The target is the bacterial phosphocarrier protein HPr.

Target sequence: MPTHKAVVTASVGLHARPAAVFVRAVTDTGLPVTIAKAGISGVDARSLLQVMAADFHHGCEVELGVNETALNGPASHQEAREALKDLAGLLESQGAP

Starting binder: SNAILAAFARRFAAARSYHQVSELLRALDEYLQKNDPEKAKAFDRLFFEAKQTVDTLPGEIRGIIEILEYLMQ

Predicted starting complex, target first:
Amino acid sequence: MPTHKAVVTASVGLHARPAAVFVRAVTDTGLPVTIAKAGISGVDARSLLQVMAADFHHGCEVELGVNETALNGPASHQEAREALKDLAGLLESQGAP
Amino acid sequence: SNAILAAFARRFAAARSYHQVSELLRALDEYLQKNDPEKAKAFDRLFFEAKQTVDTLPGEIRGIIEILEYLMQ
Repeated sequence: MPTHKAVVTASVGLHARPAAVFVRAVTDTGLPVTIAKAGISGVDARSLLQVMAADFHHGCEVELGVNETALNGPASHQEAREALKDLAGLLESQGAP
Repeated sequence: SNAILAAFARRFAAARSYHQVSELLRALDEYLQKNDPEKAKAFDRLFFEAKQTVDTLPGEIRGIIEILEYLMQ
């Protein structure tokens, strides 16, 4: 299962506009991305409700993943890894001035 | 029922942190998934559409309350 770690850098955490921007980017990938932190199972990163309800605070280390059942062969795994890298970059860019 | 959605709206109006909003969102989602899955879907969609414009806690709360009022119609 492709995964990628990231840190939530938005000062408000994954709430408000930072959360909406992230969920929009996830939806644009067309992939069933999950987001998890210590103590919770991955929630559906395509759902703004689930992302905000999970309360990913500023500084939170998260793990992004794509369920293996959505992937078919090496090319789709590579596509997923690249998408997760881009989403992690987005999360880590939301704290920059 | 509309009474329960109205009770949620009052609790959101009293929230003072993103943590409290998150707890209420979790409780609301659990209630709707169990009791009215079609409203759960509608809330999630409307919630996503509403967030495009507001970056403040009071604005977040106002948007949630407006969605709940819509679902009570």

All structures and binding effects described here are computed predictions, and none has been measured in a laboratory.

## Mutant 1: Leu25→Met

In the Leu25→Met mutant, the binder's predicted hold on the target is weaker. Leu25, on the binder's second helix, rests against target Leu49, Met52 and Ala53, and methionine reaches the same residues. Nearby, binder Phe47 loses target Leu49 and binder Lys51 loses target Leu48, though contacts form elsewhere. The longer, more flexible chain may fit this hydrophobic patch less neatly. The starting design remains the running best.

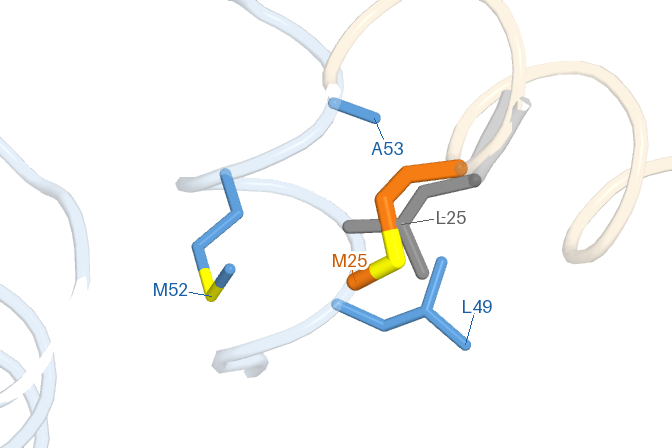
Leu25→Met, with the old side chain in gray, the new one in orange, and target Leu49, Met52 and Ala53 in blue. Only one of the repeated predictions is pictured each time, with dashes for its possible hydrogen bonds; only those that persist from model to model count as bonds in the text.

## Mutant 2: Ser22→Asp

With Ser22→Asp present, the binder's hold is expected to loosen sharply. Ser22, also on helix 2, hydrogen-bonds to the backbone of target Met52 and lies against target Ala53 and Asp55. The mutant cannot be placed reliably on the target. A likely reason is that this close-fitting site has little room for a larger, charged group, particularly an acid beside the target's own aspartate.

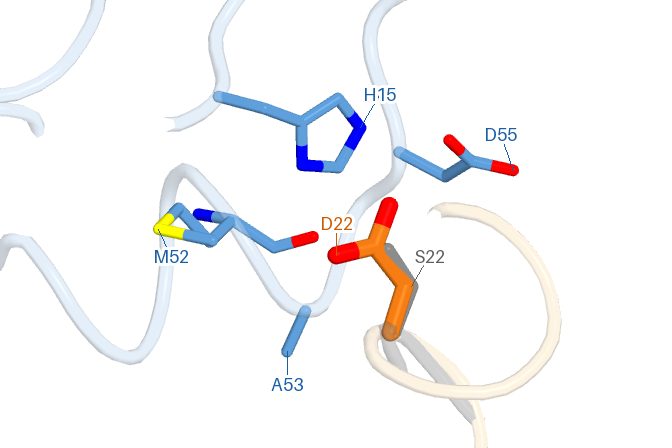
Ser22→Asp laid onto the earlier design's pose, with target His15, Met52, Ala53 and Asp55.

## Mutant 3: Asp44→Phe

The model suggests that Asp44→Phe leaves affinity far lower than before. Asp44, on the binder's third helix, forms a hydrogen bond with target Ser47. A phenyl ring cannot replace that bond and needs much more space, which may explain why no dependable bound arrangement emerges.

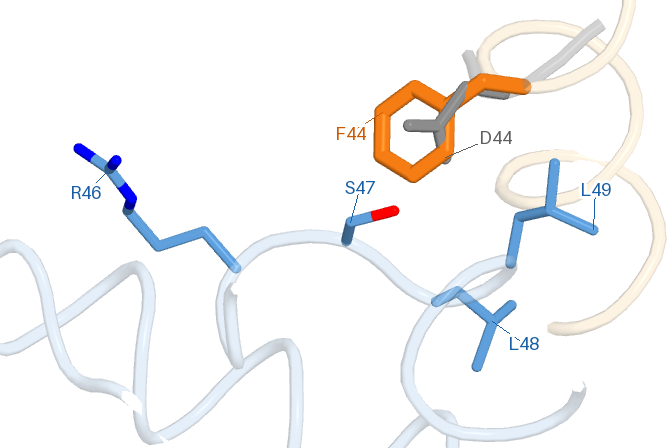
Asp44→Phe beside target Arg46, Ser47, Leu48 and Leu49.

## Mutant 4: Tyr18→Phe and Asp29→Met

The mutant carrying Tyr18→Phe and Asp29→Met, both on helix 2, gains predicted affinity. Phe18 lies against target Val12 and His15, as tyrosine does. Met29 keeps aspartate's contact with target Leu49 and extends to target Gln50, while binder Glu60 picks up a hydrogen bond to target His15.

Replacing a charge with a nonpolar chain beside a leucine plausibly helps, but this pair does not separate the two effects. Both changes enter the running best.

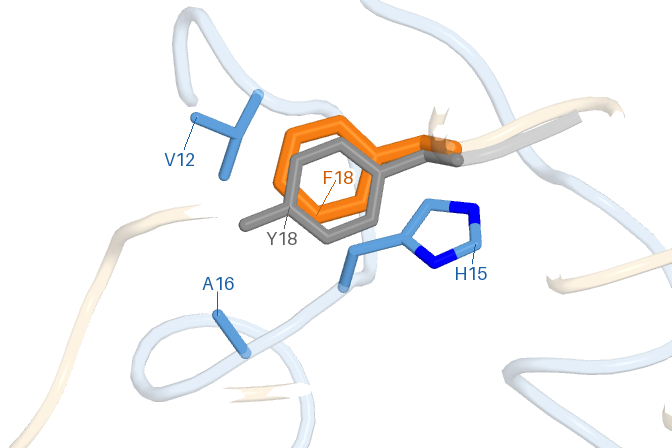
Tyr18→Phe with target Val12, His15 and Ala16.

## Mutant 5: Phe18→His

In the Phe18→His mutant, the modelled hold on the target is much weaker. Histidine still meets target Val12 and His15, so the contacts alone do not explain the loss. Perhaps this target loop prefers a six-membered carbon ring to the smaller, more polar imidazole. Phe18 stays.

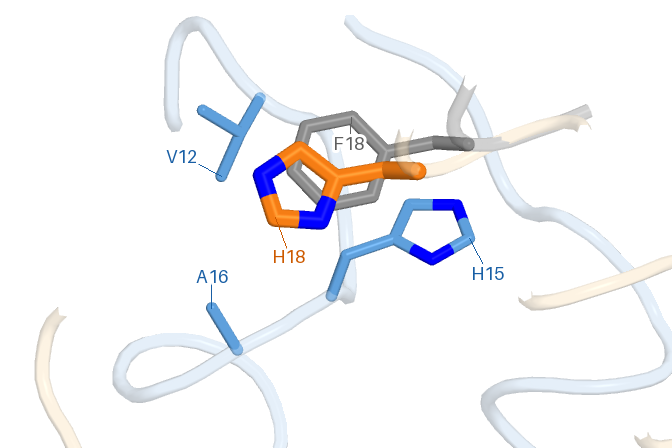
Phe18→His next to target Val12, His15 and Ala16.

## Mutant 6: Glu60→Leu

Once Glu60→Leu is present, the binder's hold is predicted to loosen greatly. Glu60, on helix 4, hydrogen-bonds to target His15 and the backbone of target Ala16, and also touches target Met52. Leucine keeps only the methionine contact. Having no polar group, it probably leaves the target loop without its hydrogen-bond partner.

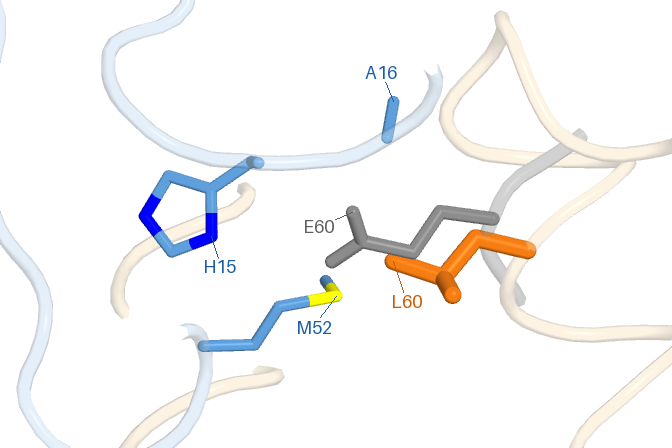
Glu60→Leu with target His15, Ala16 and Met52.

## Mutant 7: Phe47→Leu

The model suggests that Phe47→Leu leaves affinity far higher than before. In the running best, Phe47 on helix 3 touches target Leu48 and Met52. Leucine keeps both and adds target Leu49, whose backbone now also hydrogen-bonds to binder Asp44. Binder Arg26 lets go of target Ala53.

A smaller side chain can make a better fit: branched leucine seems to nest among these aliphatic groups more easily than a flat ring. Leu47 is carried forward.

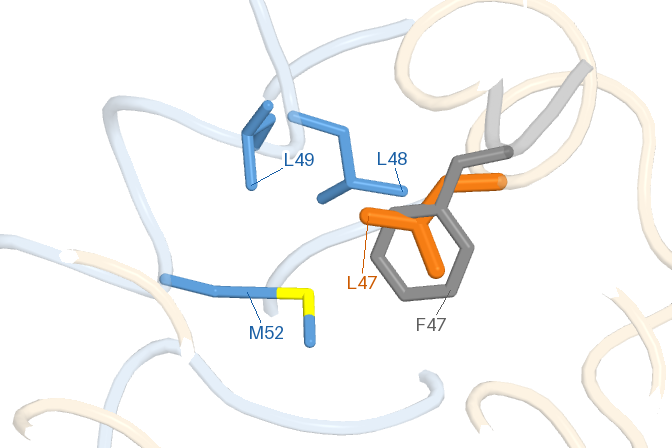
Phe47→Leu among target Leu48, Leu49 and Met52.

## Mutant 8: Glu60→Trp

The Glu60→Trp mutant loses a great deal of predicted affinity. Tryptophan spreads over target Ala16, Leu48 and Met52, but glutamate's hydrogen bonds disappear, as do those from binder Ser22 to target His15 and Asp55. The extra nonpolar surface apparently cannot pay for the broken polar network.

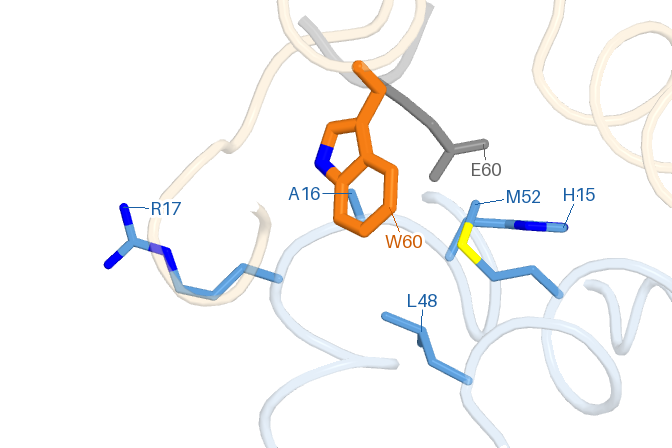
Glu60→Trp with target His15, Ala16, Arg17, Leu48 and Met52.

## Mutant 9: Leu25→Arg

In the Leu25→Arg mutant, the computed hold on the target is far weaker. No trustworthy complex is obtained, so the explanation rests on leucine's surroundings: target Leu49, Met52 and Ala53. Arginine would bring a long, charged chain among these nonpolar groups, probably shedding bound water with little in return.

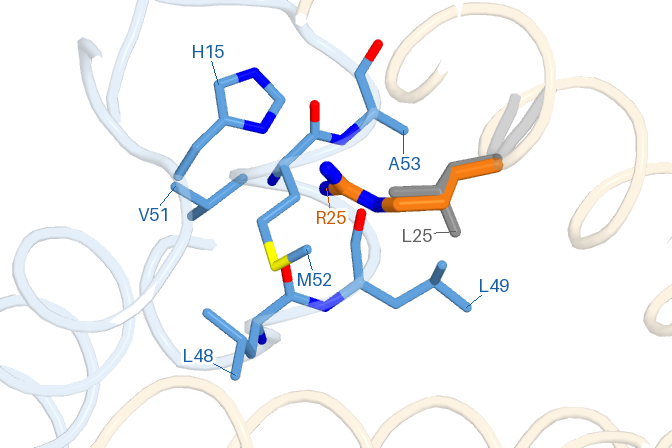
Leu25→Arg laid onto the earlier design's pose, with target His15, Leu48, Leu49, Val51, Met52 and Ala53.

## Mutant 10: Asp44→Arg

With Asp44→Arg in place, the binder's hold is expected to loosen severely. In the running best, Asp44 hydrogen-bonds to target Ser47 and the backbones of target Leu48 and Leu49. A short carboxylate suits the exposed amide groups at the start of a helix. Arginine, a long hydrogen-bond donor, presumably cannot serve here, and its binding position is left uncertain.

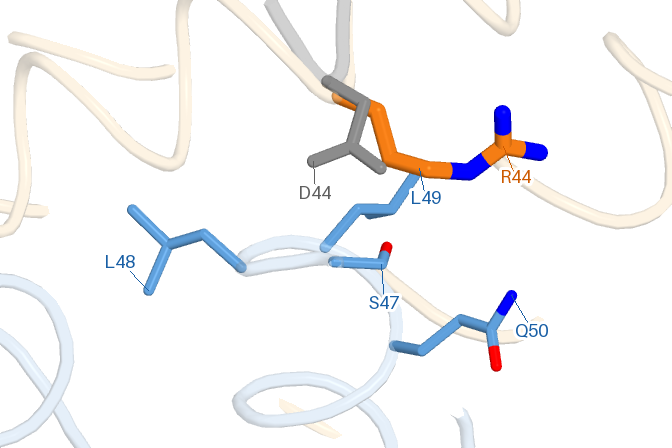
Asp44→Arg laid onto the earlier design's pose, with target Ser47, Leu48, Leu49 and Gln50.

## Mutant 11: Phe18→Tyr and Gln20→Glu

The model suggests that Phe18→Tyr with Gln20→Glu leaves affinity about where it was. Either ring meets target Val12 and His15, and binder position 20 has no lasting target contact in either form. The hydroxyl seems to matter little, hinting that Met29 drives the gain in mutant 4, although the accompanying change prevents a clean test. Neither change is kept.

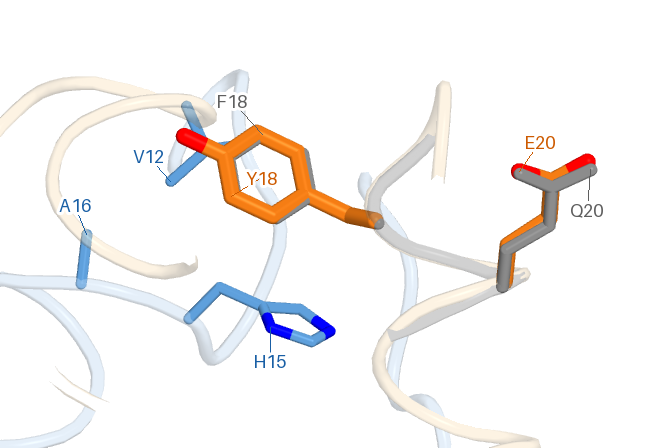
Phe18→Tyr and Gln20→Glu, with target Val12, His15 and Ala16.

## Mutant 12: Phe48→Leu

The Phe48→Leu mutant roughly keeps its predicted affinity. Binder Phe48, on helix 3, lies against target Val23 and Arg24 and hydrogen-bonds to that arginine through its own backbone. Leucine preserves all this and also touches the target's Leu48, so an aromatic ring appears unnecessary here. The running best retains phenylalanine.

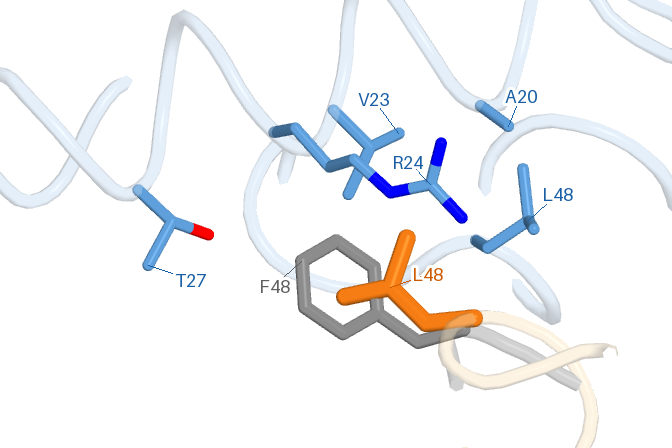
Binder Phe48→Leu with target Ala20, Val23, Arg24, Thr27 and Leu48.

## Mutant 13: Phe43→Trp and Asp55→Arg

In the mutant combining Phe43→Trp and Asp55→Arg, the binder's predicted hold is much weaker. Phe43, on helix 3, touches target Leu49, while the binder's Asp55, in a loop, forms a salt bridge with target Arg17. The mutant has no convincing docked position. Crowding by tryptophan or repulsion between arginines could be responsible, and the two cannot be told apart.

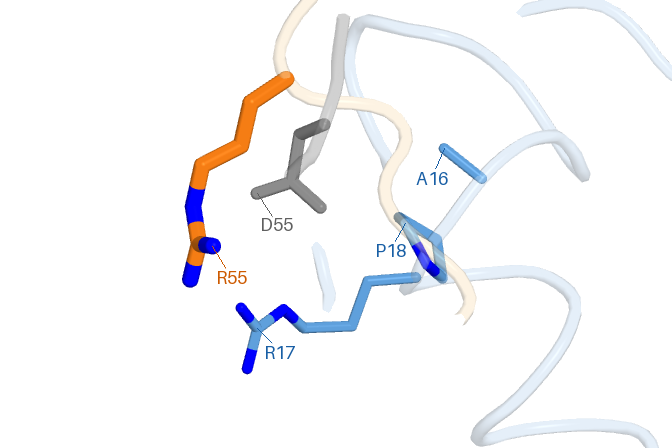
Binder Asp55→Arg laid onto the earlier design's pose, with target Ala16, Arg17 and Pro18.

## Mutant 14: Ser22→Lys

When Ser22→Lys is present, the modelled hold loosens greatly. Ser22 in the running best hydrogen-bonds to target His15, Asp55 and the Met52 backbone. Lysine still touches target Ala53 and Asp55 but makes none of those bonds, and binder His19 loses its bond to that aspartate. Since both charges fare badly here, serine's small size and hydroxyl probably matter more than charge matching.

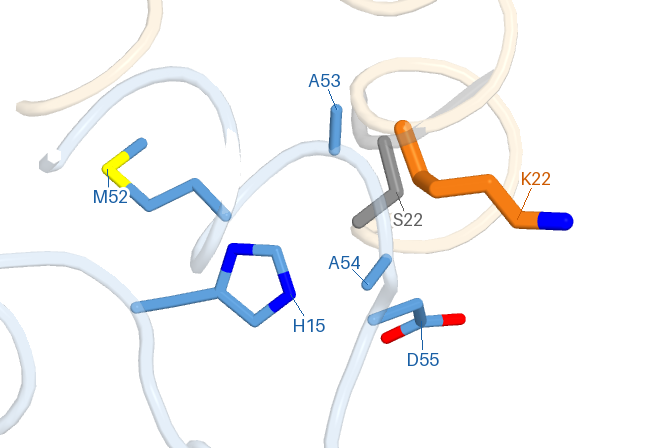
Ser22→Lys with target His15, Met52, Ala53, Ala54 and Asp55.

## Mutant 15: Glu60→Met

The model suggests that Glu60→Met leaves affinity much lower than before. Methionine touches target Ala16 and Met52, yet target His15 loses its hydrogen bonds to both binder position 60 and Ser22. Because methionine has roughly glutamate's reach, the missing carboxylate is the likeliest cause, as it is for leucine and tryptophan.

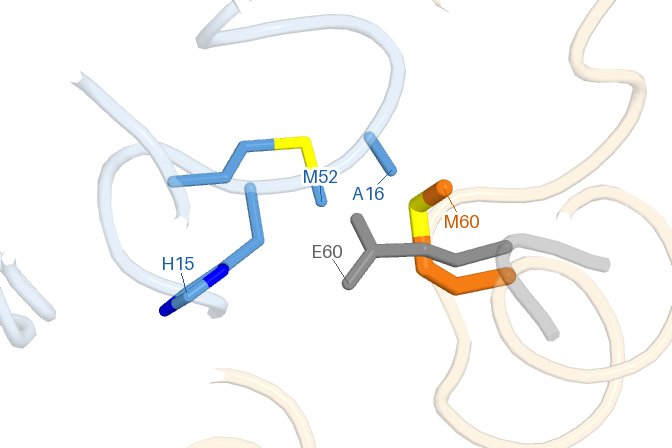
Glu60→Met beside target His15, Ala16 and Met52.

## Mutant 16: Leu47→His

The Leu47→His mutant suffers a large loss of predicted affinity. Histidine keeps target Leu48 and Met52 but misses Leu49, and binder Ser22 loses its bonds to target His15 and Asp55. A polar ring seems to match this hydrophobic patch in neither shape nor chemistry.

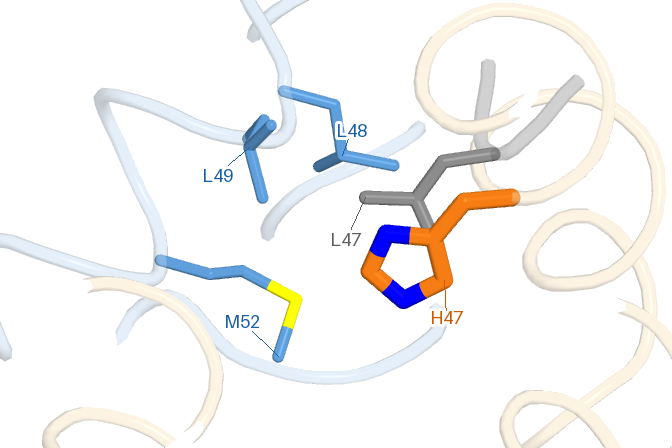
Leu47→His among target Leu48, Leu49 and Met52.

## Mutant 17: Leu47→Trp and Phe48→Trp

In the mutant with Leu47→Trp and Phe48→Trp, the computed hold is far weaker. Binder Trp47 meets target Leu48 and Met52 but gives up Leu49. Binder Trp48 stays against target Val23 and Arg24, without the backbone hydrogen bond to the latter. Adjacent indoles may be too bulky for helix 3 to seat properly, though neither change can be blamed alone.

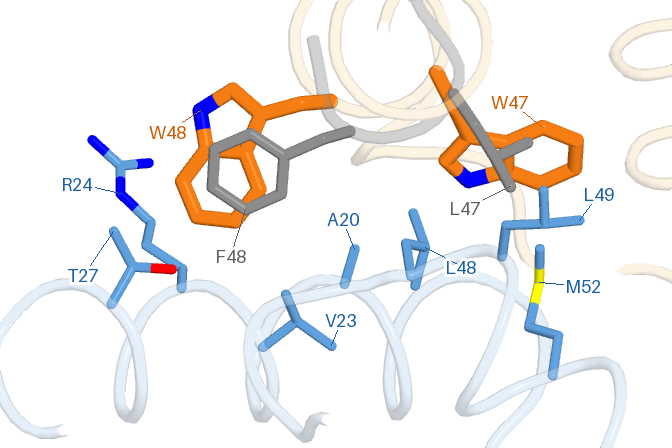
Leu47→Trp and Phe48→Trp, with target Ala20, Val23, Arg24, Thr27, Leu48, Leu49 and Met52.

## Mutant 18: Lys51→Met

With Lys51→Met present, the binder's hold is expected to tighten. In the running best, Lys51 on helix 3 makes no persistent target contact. Methionine settles against target Ala16, Leu48 and Met52, and its backbone hydrogen-bonds to that of target Arg17. Binder Phe48 adds target Ala20 and Leu48, and binder Val54 adds target Ala16, while binder Gln52 releases target Arg17 and Ala20.

An uncharged chain of similar length can apparently occupy a nonpolar space that lysine uses poorly. Met51 joins the running best.

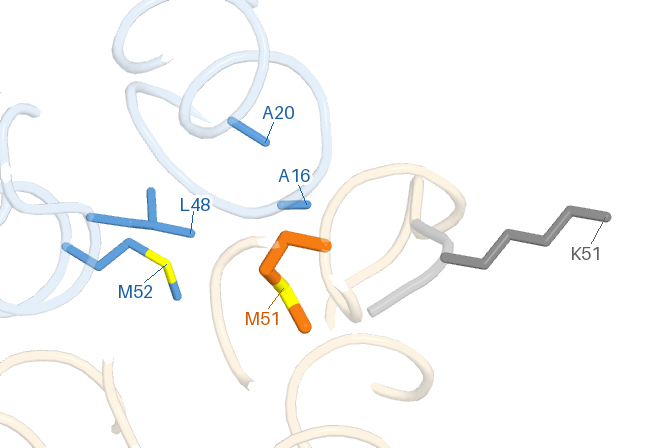
Lys51→Met, with the old binder laid onto the new pose beside target Ala16, Ala20, Leu48 and Met52.

## Mutant 19: Thr53→Tyr

The model suggests that Thr53→Tyr leaves affinity essentially where it was. Thr53, at the end of helix 3, only grazes target Arg17, and tyrosine finds no consistent partner. The position probably lies too far toward the rim for extra bulk to matter. Threonine stays.

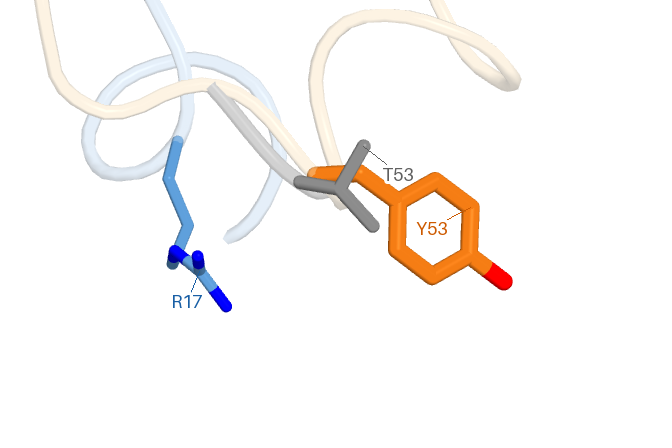
Thr53→Tyr near target Arg17.

## The overall best and what HPr favors

The best design in the series carries Tyr18→Phe, Asp29→Met, Phe47→Leu and Lys51→Met. It is predicted to bind far better than the start, with a confidently modelled interface.

Final binder: SNAILAAFARRFAAARSFHQVSELLRALMEYLQKNDPEKAKAFDRLLFEAMQTVDTLPGEIRGIIEILEYLMQ

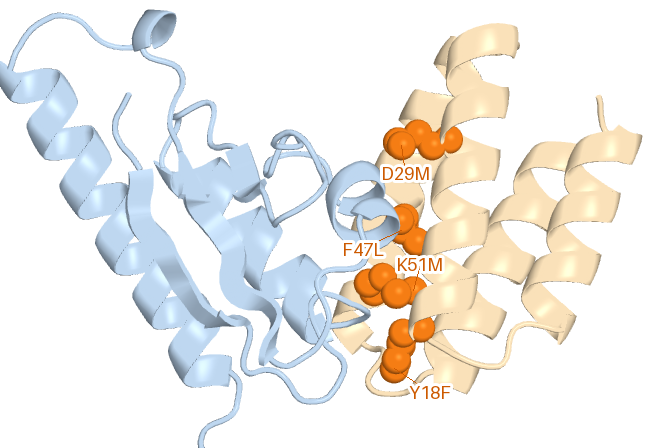
The whole final complex, with the target pale blue, the binder pale orange, and side chains that differ from the start as orange spheres.

The predictions favor well-fitted nonpolar side chains around target Leu48, Leu49 and Met52: leucine at binder positions 25 and 47 and methionine at 51, supported by Phe43 and probably Met29. At the edges, binder position 18 appears to accept phenylalanine or tyrosine against target Val12 and His15, and position 48 takes phenylalanine or leucine against target Val23 and Arg24.

They also favor specific polar partners around that patch. Binder Ser22 supplies a small hydroxyl for target His15, Asp55 and the Met52 backbone. Binder Asp44 offers a carboxylate to the target helix beginning near Ser47, and binder Glu60 offers another to target His15 and Ala16. The binder's Asp55 pairs with target Arg17, though its contribution is not tested alone.

The changes predicted to be worth avoiding are rings at binder position 47, histidine at 18, longer or charged chains at 25, charged residues at 22, and loss of the carboxylate at 44 or 60.